Minibinder mutations against a cytochrome oxidase copper A domain protein

The target is the cytochrome oxidase subunit II copper A binding domain-containing protein from Bacteria candidate phyla, possibly a single domain of it.

Target: MDVLNHQFQWPYDYNSGFQRDFGCVYILVNTNGQLVDVGQTESVNDRLPNHDRKQCWIRNSCPDKQLYVHLNQNEQYRLQLEGAIRNSYAPSCGIR

Starting binder: NELSDEELVRDFRRLYEKASRVLRRAARSRRAGDPEVQALAAEIRDLMRRGQDLADTGDASEVADEIVDVTDKLETALFALNRALRQ

Backbone model:
């Protein structure tokens, strides 16, 4: 999936987690392709199960959450991409 | 864009079925005897029972908030169980 000219890897079942840990920008979409949330982390397997917006995710996309990731180890890069995606697509969760 | 109360209950029932499949896989796993796996499986069974009782109440609007809470906890426990099974 292309988001702002960045390749995001195919949908994952977020309840299953990942075989190995990594840093990434992640997006959560519903089955209609609408953006539910975007975030970044240095540790995807620690971030996902403890996410403070999980109840918002549940109200907007449970259980058919589709998680896409863009792997990247540079924190500044991940923060900038997260911000750009949030500003461009106005996710259902995480808007202040 | 938010799910209706009825959709939240329906989605819990889907998660219940997924949780049942994960529990069966855990029971057949080489890790089935691991105390962490056993504790997580017991927690998942309790959450499934609690959520099923709520879903069976028949008025989605009265139980929607509690169904979301149970769904949240069940998803967290399923993630932890899946992680424990991978070793």
């Amino acid at each position: 999936m292309d988001v702002l000219n960045h390749q995001f890897q195919w949908p994952y079942d977020y309840n299953s987690g990942f075989q190995r840990d990594f840093g990434c920008v992640y997006i959560l979409v519903n089955t209609n392709g609408q953006l539910v949330d975007v975030g970044q982390t240095e540790s995807v397997n620690d971030r996902l199960p403890n996410h403070d917006r999980k109840q918002c995710w549940i109200r907007n996309s449970c259980p058919d959450k589709q998680l896409y990731v863009h792997l990247n180890q540079n924190e500044q890069y991940r923060l900038q991409l997260e911000g750009a995606i949030r500003n461009s697509y106005a996710p259902s969760c995480g808007i202040r | 864009n938010e799910l209706s109360d009825e959709e939240l209950v329906r989605d819990f029932r889907r998660l219940y079925e997924k949780a049942s499949r994960v529990l069966r896989r855990a029971a057949r796993s080489r890790r089935a005897g691991d105390p962490e796996v056993q504790a997580l499986a017991a927690e998942i069974r309790d959450l499934m029972r609690r959520g099923q009782d709520l879903a069976d109440t028949g008025d989605a609007s009265e139980v929607a908030d509690e169904i979301v809470d149970v769904t949240d906890k069940l998803e967290t426990a399923l993630f932890a169980l899946n992680r424990a099974l991978r070793q």

All structures and effects on binding are computed predictions, and none is measured.

Mutating the binder's leucine 3 to phenylalanine, leucine 8 to valine, glutamate 75 to glutamine and arginine 83 to serine gives a poorer predicted binder than the starting design. Glu75 and Arg83 originally form salt bridges with target Lys65 and Asp46, while Leu8 rests against target Ile58. Removing both charges and shortening the leucine may explain why the binder relocates toward target Phe22, Leu71 and Tyr77.

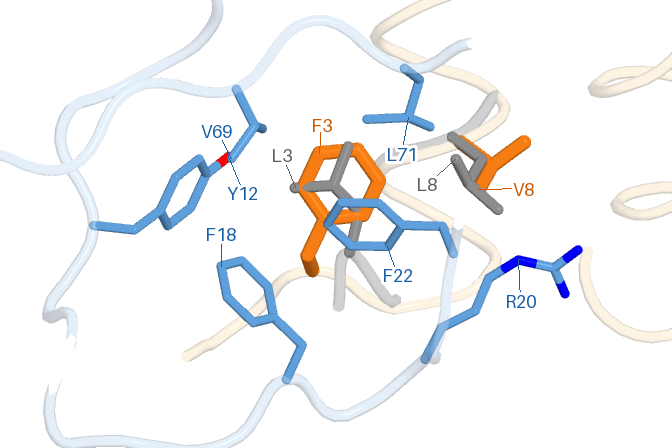
Leucine 3 to phenylalanine and leucine 8 to valine (old side chains gray, new orange) near target Tyr12, Arg20 and Phe22 (blue), with the old binder overlaid on the new pose. Here and below, any dashes link polar atoms that lie close in one sampled model; only those that persist from model to model count as bonds in the text.

Changing leucine 8 to glutamate, valine 68 to aspartate and arginine 86 to histidine brings a large predicted loss. The mutant cannot be placed reliably. Binder Leu8 and Val68 normally cover target Ile58, a hydrophobic side chain that probably makes a poor neighbour for carboxylates.

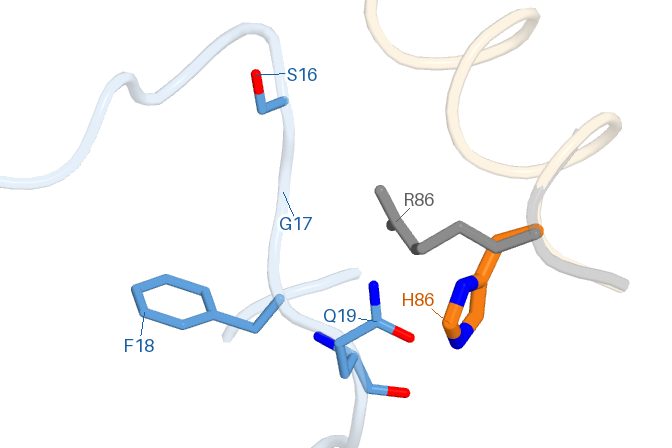
Arginine 86 to histidine, overlaid on the earlier pose beside target Ser16 and Gln19.

Glutamate 7 to asparagine, arginine 10 to isoleucine, aspartate 11 to glutamine and arginine 86 to glutamine together give a predicted gain and become the running best. Binder Ile10 now lies against target Pro63. Gln11, longer than aspartate and able to donate hydrogen bonds, bonds to the target's Ile58 backbone and Lys65. Gln86 preserves the bond to the target's Ser16 backbone. No single mutation can be credited.

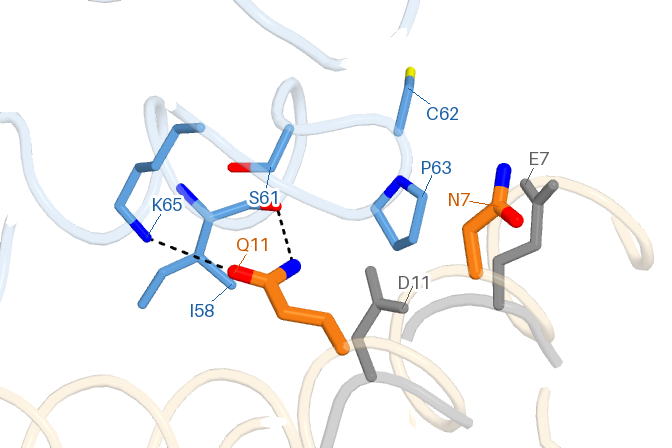
Aspartate 11 to glutamine and glutamate 7 to asparagine, with target Ile58, Pro63 and Lys65.

The mutant with lysine 18 to methionine, valine 68 to alanine and arginine 83 to leucine is a much poorer predicted binder. No dependable pose emerges. Methionine cannot keep the salt bridge to target Asp13, and alanine probably covers too little of target Gln55, Ile58 and Arg59.

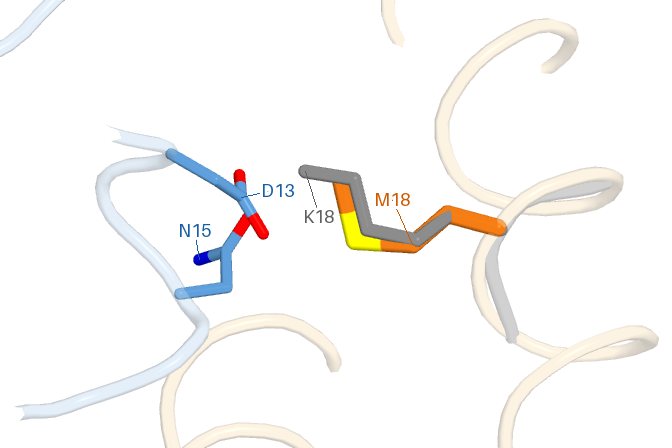
Lysine 18 to methionine, overlaid on the earlier pose beside target Asp13 and Asn15.

Combining glutamine 11 to methionine, lysine 18 to histidine and arginine 83 to phenylalanine causes a large predicted loss. Met11 and Phe83 still touch the target, but hydrogen bonds from all three positions disappear, as does the salt bridge to target Asp13. Packing alone seems insufficient to replace them.

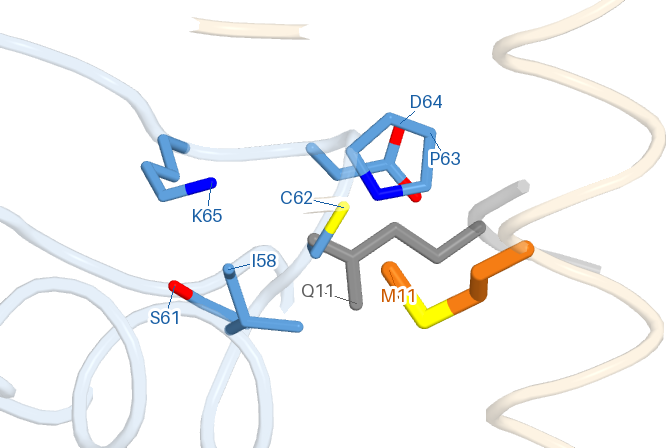
Glutamine 11 to methionine, with target Ile58, Ser61 and Pro63.

Leucine 15 to tyrosine with leucine 78 to threonine makes a far poorer predicted binder. Both leucines only graze target Asn15, as does Thr78. Tyr15 adds hydrogen bonds to target Asp64 and Lys65, but binder Leu8 leaves target Ile58, and Ile10 and Gln11 leave target Pro63. The bulky ring may displace the first helix.

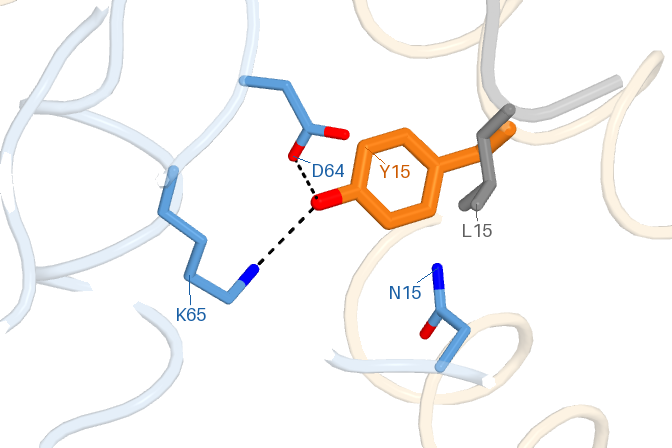
Leucine 15 to tyrosine, with target Asn15, Asp64 and Lys65.

For aspartate 69 to asparagine, glutamate 75 to aspartate and phenylalanine 79 to glutamine, the predicted loss is large. In the running best, the Phe79 ring on the third helix nestles among target Asn15, Gly17, Asn45, Leu48 and Pro49. Polar glutamine probably fills this site badly, and the binder moves toward target Tyr77.

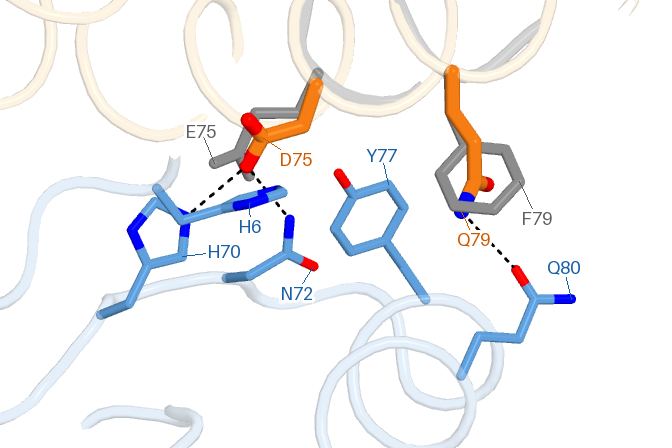
Glutamate 75 to aspartate and phenylalanine 79 to glutamine near target His70, Tyr77 and Gln80, with the old binder overlaid on the new pose.

Mutating glutamine 11 to tyrosine and arginine 14 to glutamate yields a poorer predicted binder. Tyr11 retains a hydrogen bond to target Lys65 but loses the one to the Ile58 backbone. Reversing the charge at binder position 14 removes the salt bridge with target Asp64 and may add repulsion.

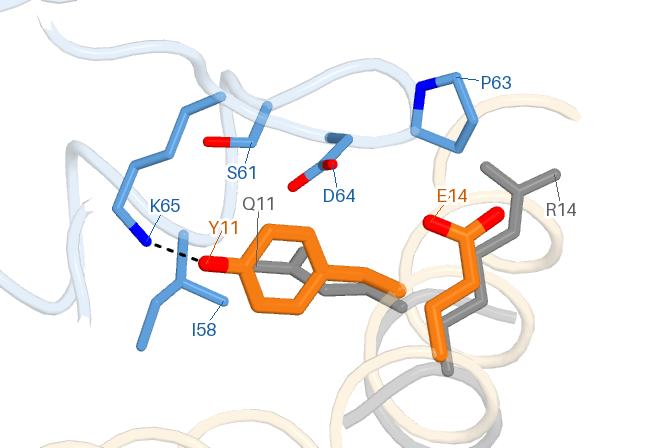
Glutamine 11 to tyrosine and arginine 14 to glutamate, with target Pro63, Asp64 and Lys65.

Glutamate 75 to glutamine plus phenylalanine 79 to aspartate produces a large predicted loss. The binder's placement becomes uncertain, plausibly because it gives up the salt bridge to target Lys65 and offers a charge to the target's nonpolar Leu48 and Pro49.

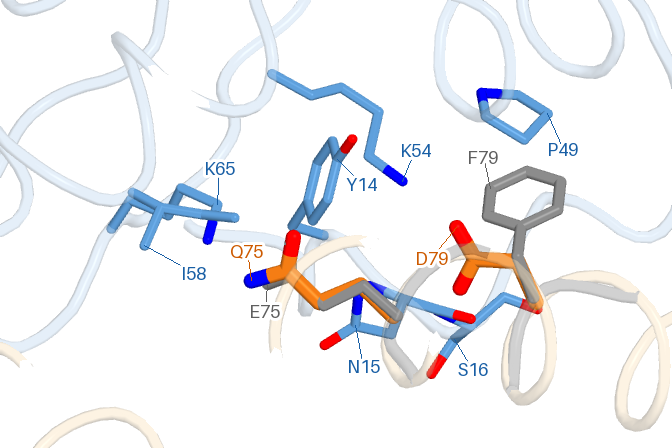
Glutamate 75 to glutamine and phenylalanine 79 to aspartate, overlaid on the earlier pose beside target Asn15, Pro49 and Lys65.

With glutamine 11 to isoleucine and phenylalanine 79 to serine, the mutant is a much poorer predicted binder. The pose shifts, so that Ile11 meets target Gln9 and Trp10 while Ser79 brushes target Tyr77. Losing the amide and the ring probably loosens both contacting helices.

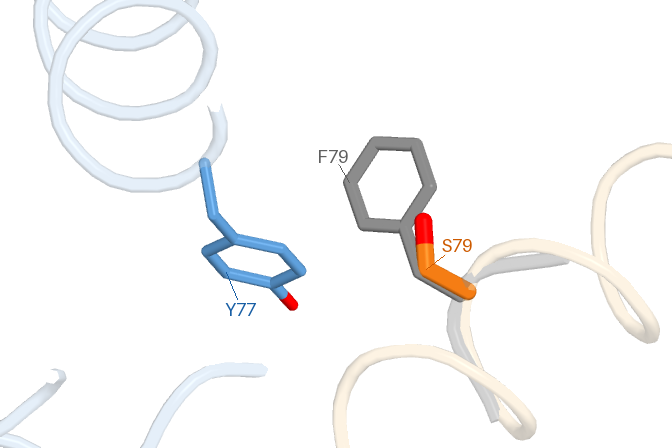
Phenylalanine 79 to serine near target Tyr77, with the old binder overlaid on the new pose.

Changing leucine 8 to serine, leucine 15 to phenylalanine, glutamate 75 to aspartate and leucine 78 to isoleucine leads to a large predicted loss. Ser8 no longer reaches target Ile58, the shorter Asp75 switches from target Lys65 to Lys54, and binder Gln11 loses its hydrogen bonds. New packing by Phe15 on target Pro63 and Ile78 on target Asn15 apparently cannot compensate.

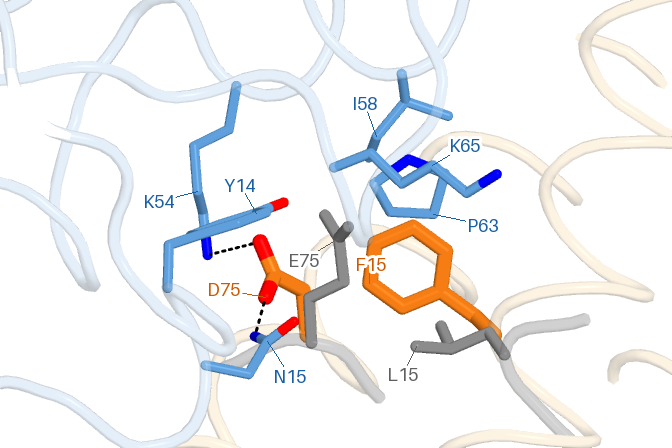
Glutamate 75 to aspartate and leucine 15 to phenylalanine, with target Lys54, Pro63 and Lys65.

Pairing glutamine 11 to methionine with leucine 78 to glutamate gives a poorer predicted binder. Met11 touches target Ile58 without glutamine's hydrogen bonds, and Glu78 remains at the fringe of target Asn15. The missing bonds are a likely cause, though the added charge could contribute.

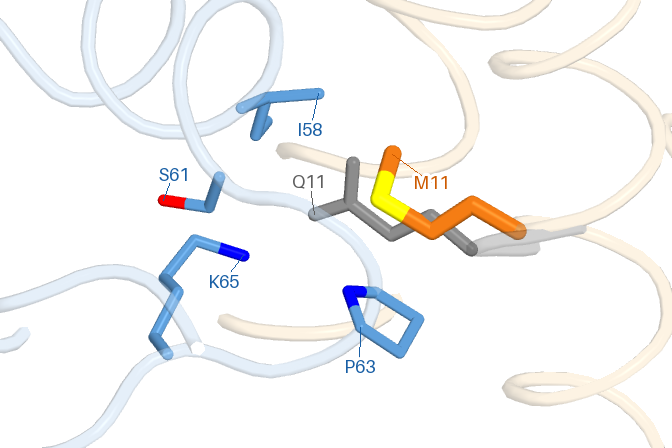
Glutamine 11 to methionine, with target Ile58, Pro63 and Lys65.

Lysine 18 to asparagine, aspartate 72 to glutamine, phenylalanine 79 to leucine and glutamine 86 to valine amount to a large predicted loss. Salt bridges to target Asp13 and Lys54 vanish, and the binder adopts another pose with Leu79 against target Tyr77. Hydrophobicity alone may not replace the ring, although the accompanying mutations cloud that reading.

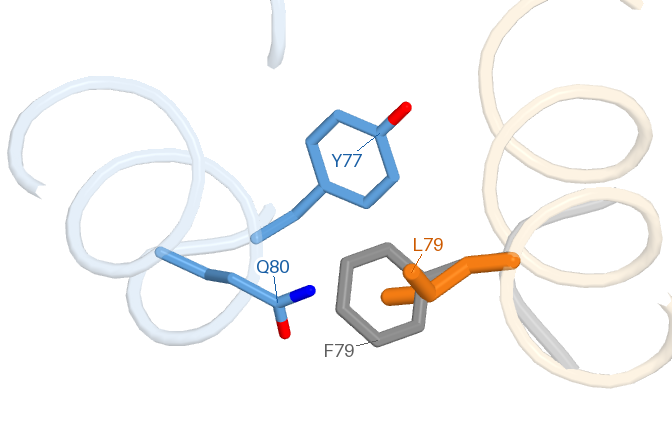
Phenylalanine 79 to leucine near target Tyr77 and Gln80, with the old binder overlaid on the new pose.

The mutant carrying arginine 14 to lysine, leucine 15 to threonine, aspartate 65 to histidine and arginine 83 to methionine is a far poorer predicted binder. It has no trustworthy pose to inspect. Losing the salt bridge from binder Asp65 to target Arg59 may matter, whereas Lys14 could in principle still pair with target Asp64.

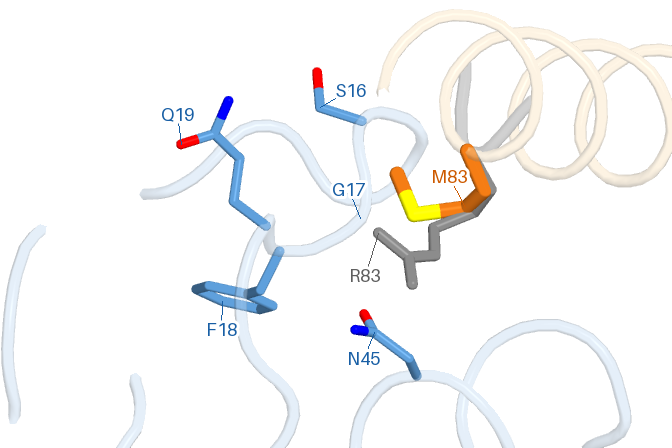
Arginine 83 to methionine, overlaid on the earlier pose beside target Phe18 and Asn45.

Mutating glutamine 52 to lysine, isoleucine 67 to valine and arginine 83 to valine makes a better predicted binder, which becomes the running best. Binder positions 52 and 67 have no stable target contact before or after. Val83 trades arginine's contacts with target Phe18 and Asn45 for packing against Gly17. Its compactness may let the helix settle closer, since new hydrogen bonds join binder Thr76 to the target's Pro49 backbone, and binder Gln86 and Gln87 to the target's Gln19 backbone. Some first-helix contacts are lost.

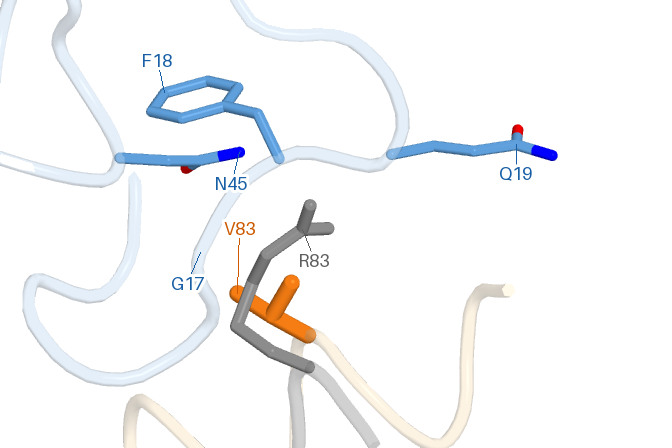
Arginine 83 to valine, with target Gly17, Phe18, Gln19 and Asn45.

Serine 4 to alanine with glutamate 66 to proline brings a predicted gain, and both mutations are kept. Neither position steadily touches the target before or after, so their contacts do not explain the result. Perhaps through a small backbone adjustment, binder Asn7 and Ile10 now rest on target Pro63, and Gln11 recovers its hydrogen bond to target Lys65.

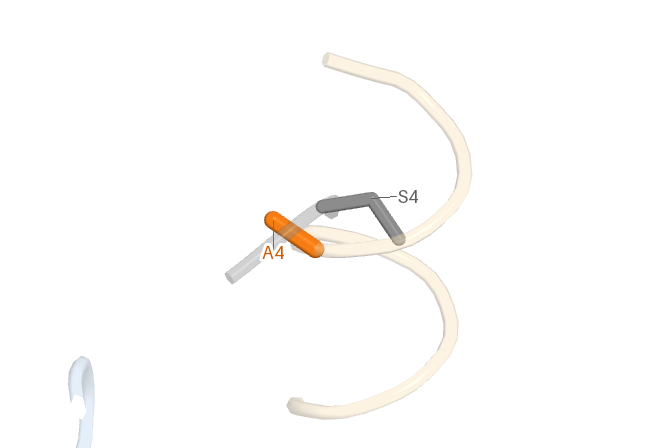
Serine 4 to alanine, with no target residue near enough to draw.

This mutant is the overall best and a far better predicted binder than the start. It carries the new residues Ala4, Asn7, Ile10, Gln11, Lys52, Pro66, Val67, Val83 and Gln86.

Final binder: NELADENLVIQFRRLYEKASRVLRRAARSRRAGDPEVQALAAEIRDLMRRGKDLADTGDASEVADPVVDVTDKLETALFALNVALQQ

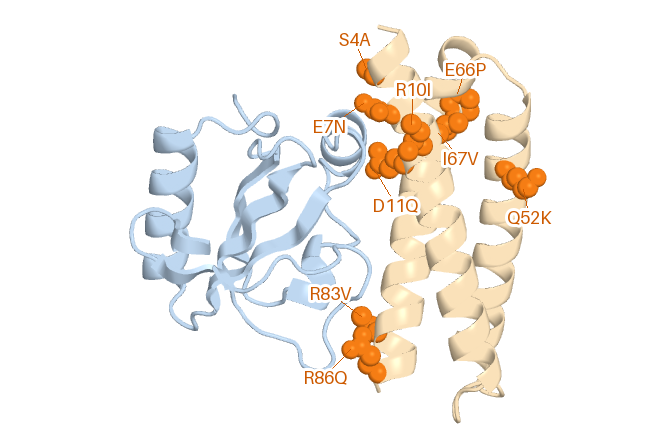
The final complex, with the target pale blue, the binder pale orange and side chains that differ from the start as orange spheres.

The predictions favor a binder that covers two largely nonpolar patches. One takes phenylalanine at binder position 79, beside target Leu48 and Pro49. The other, target Ile58 and Pro63, takes aliphatic side chains at binder positions 8, 10 and 68, with glutamine at 11 supplying hydrogen bonds. Around these they favor complementary charges: binder Arg14, Lys18, Asp65, Asp72 and Glu75 pair with target Asp64, Asp13, Arg59, Lys54 and Lys65, respectively. Near the binder's C terminus, compact Val83 fits alongside amides at 82, 86 and 87 that bond to the target backbone.

The predictions disfavor replacing binder Phe79 or Gln11, shrinking or charging positions 8 and 68, removing those salt bridges, and placing an aromatic ring at 15. Every mutant combines several mutations, so these preferences at individual positions remain inferences.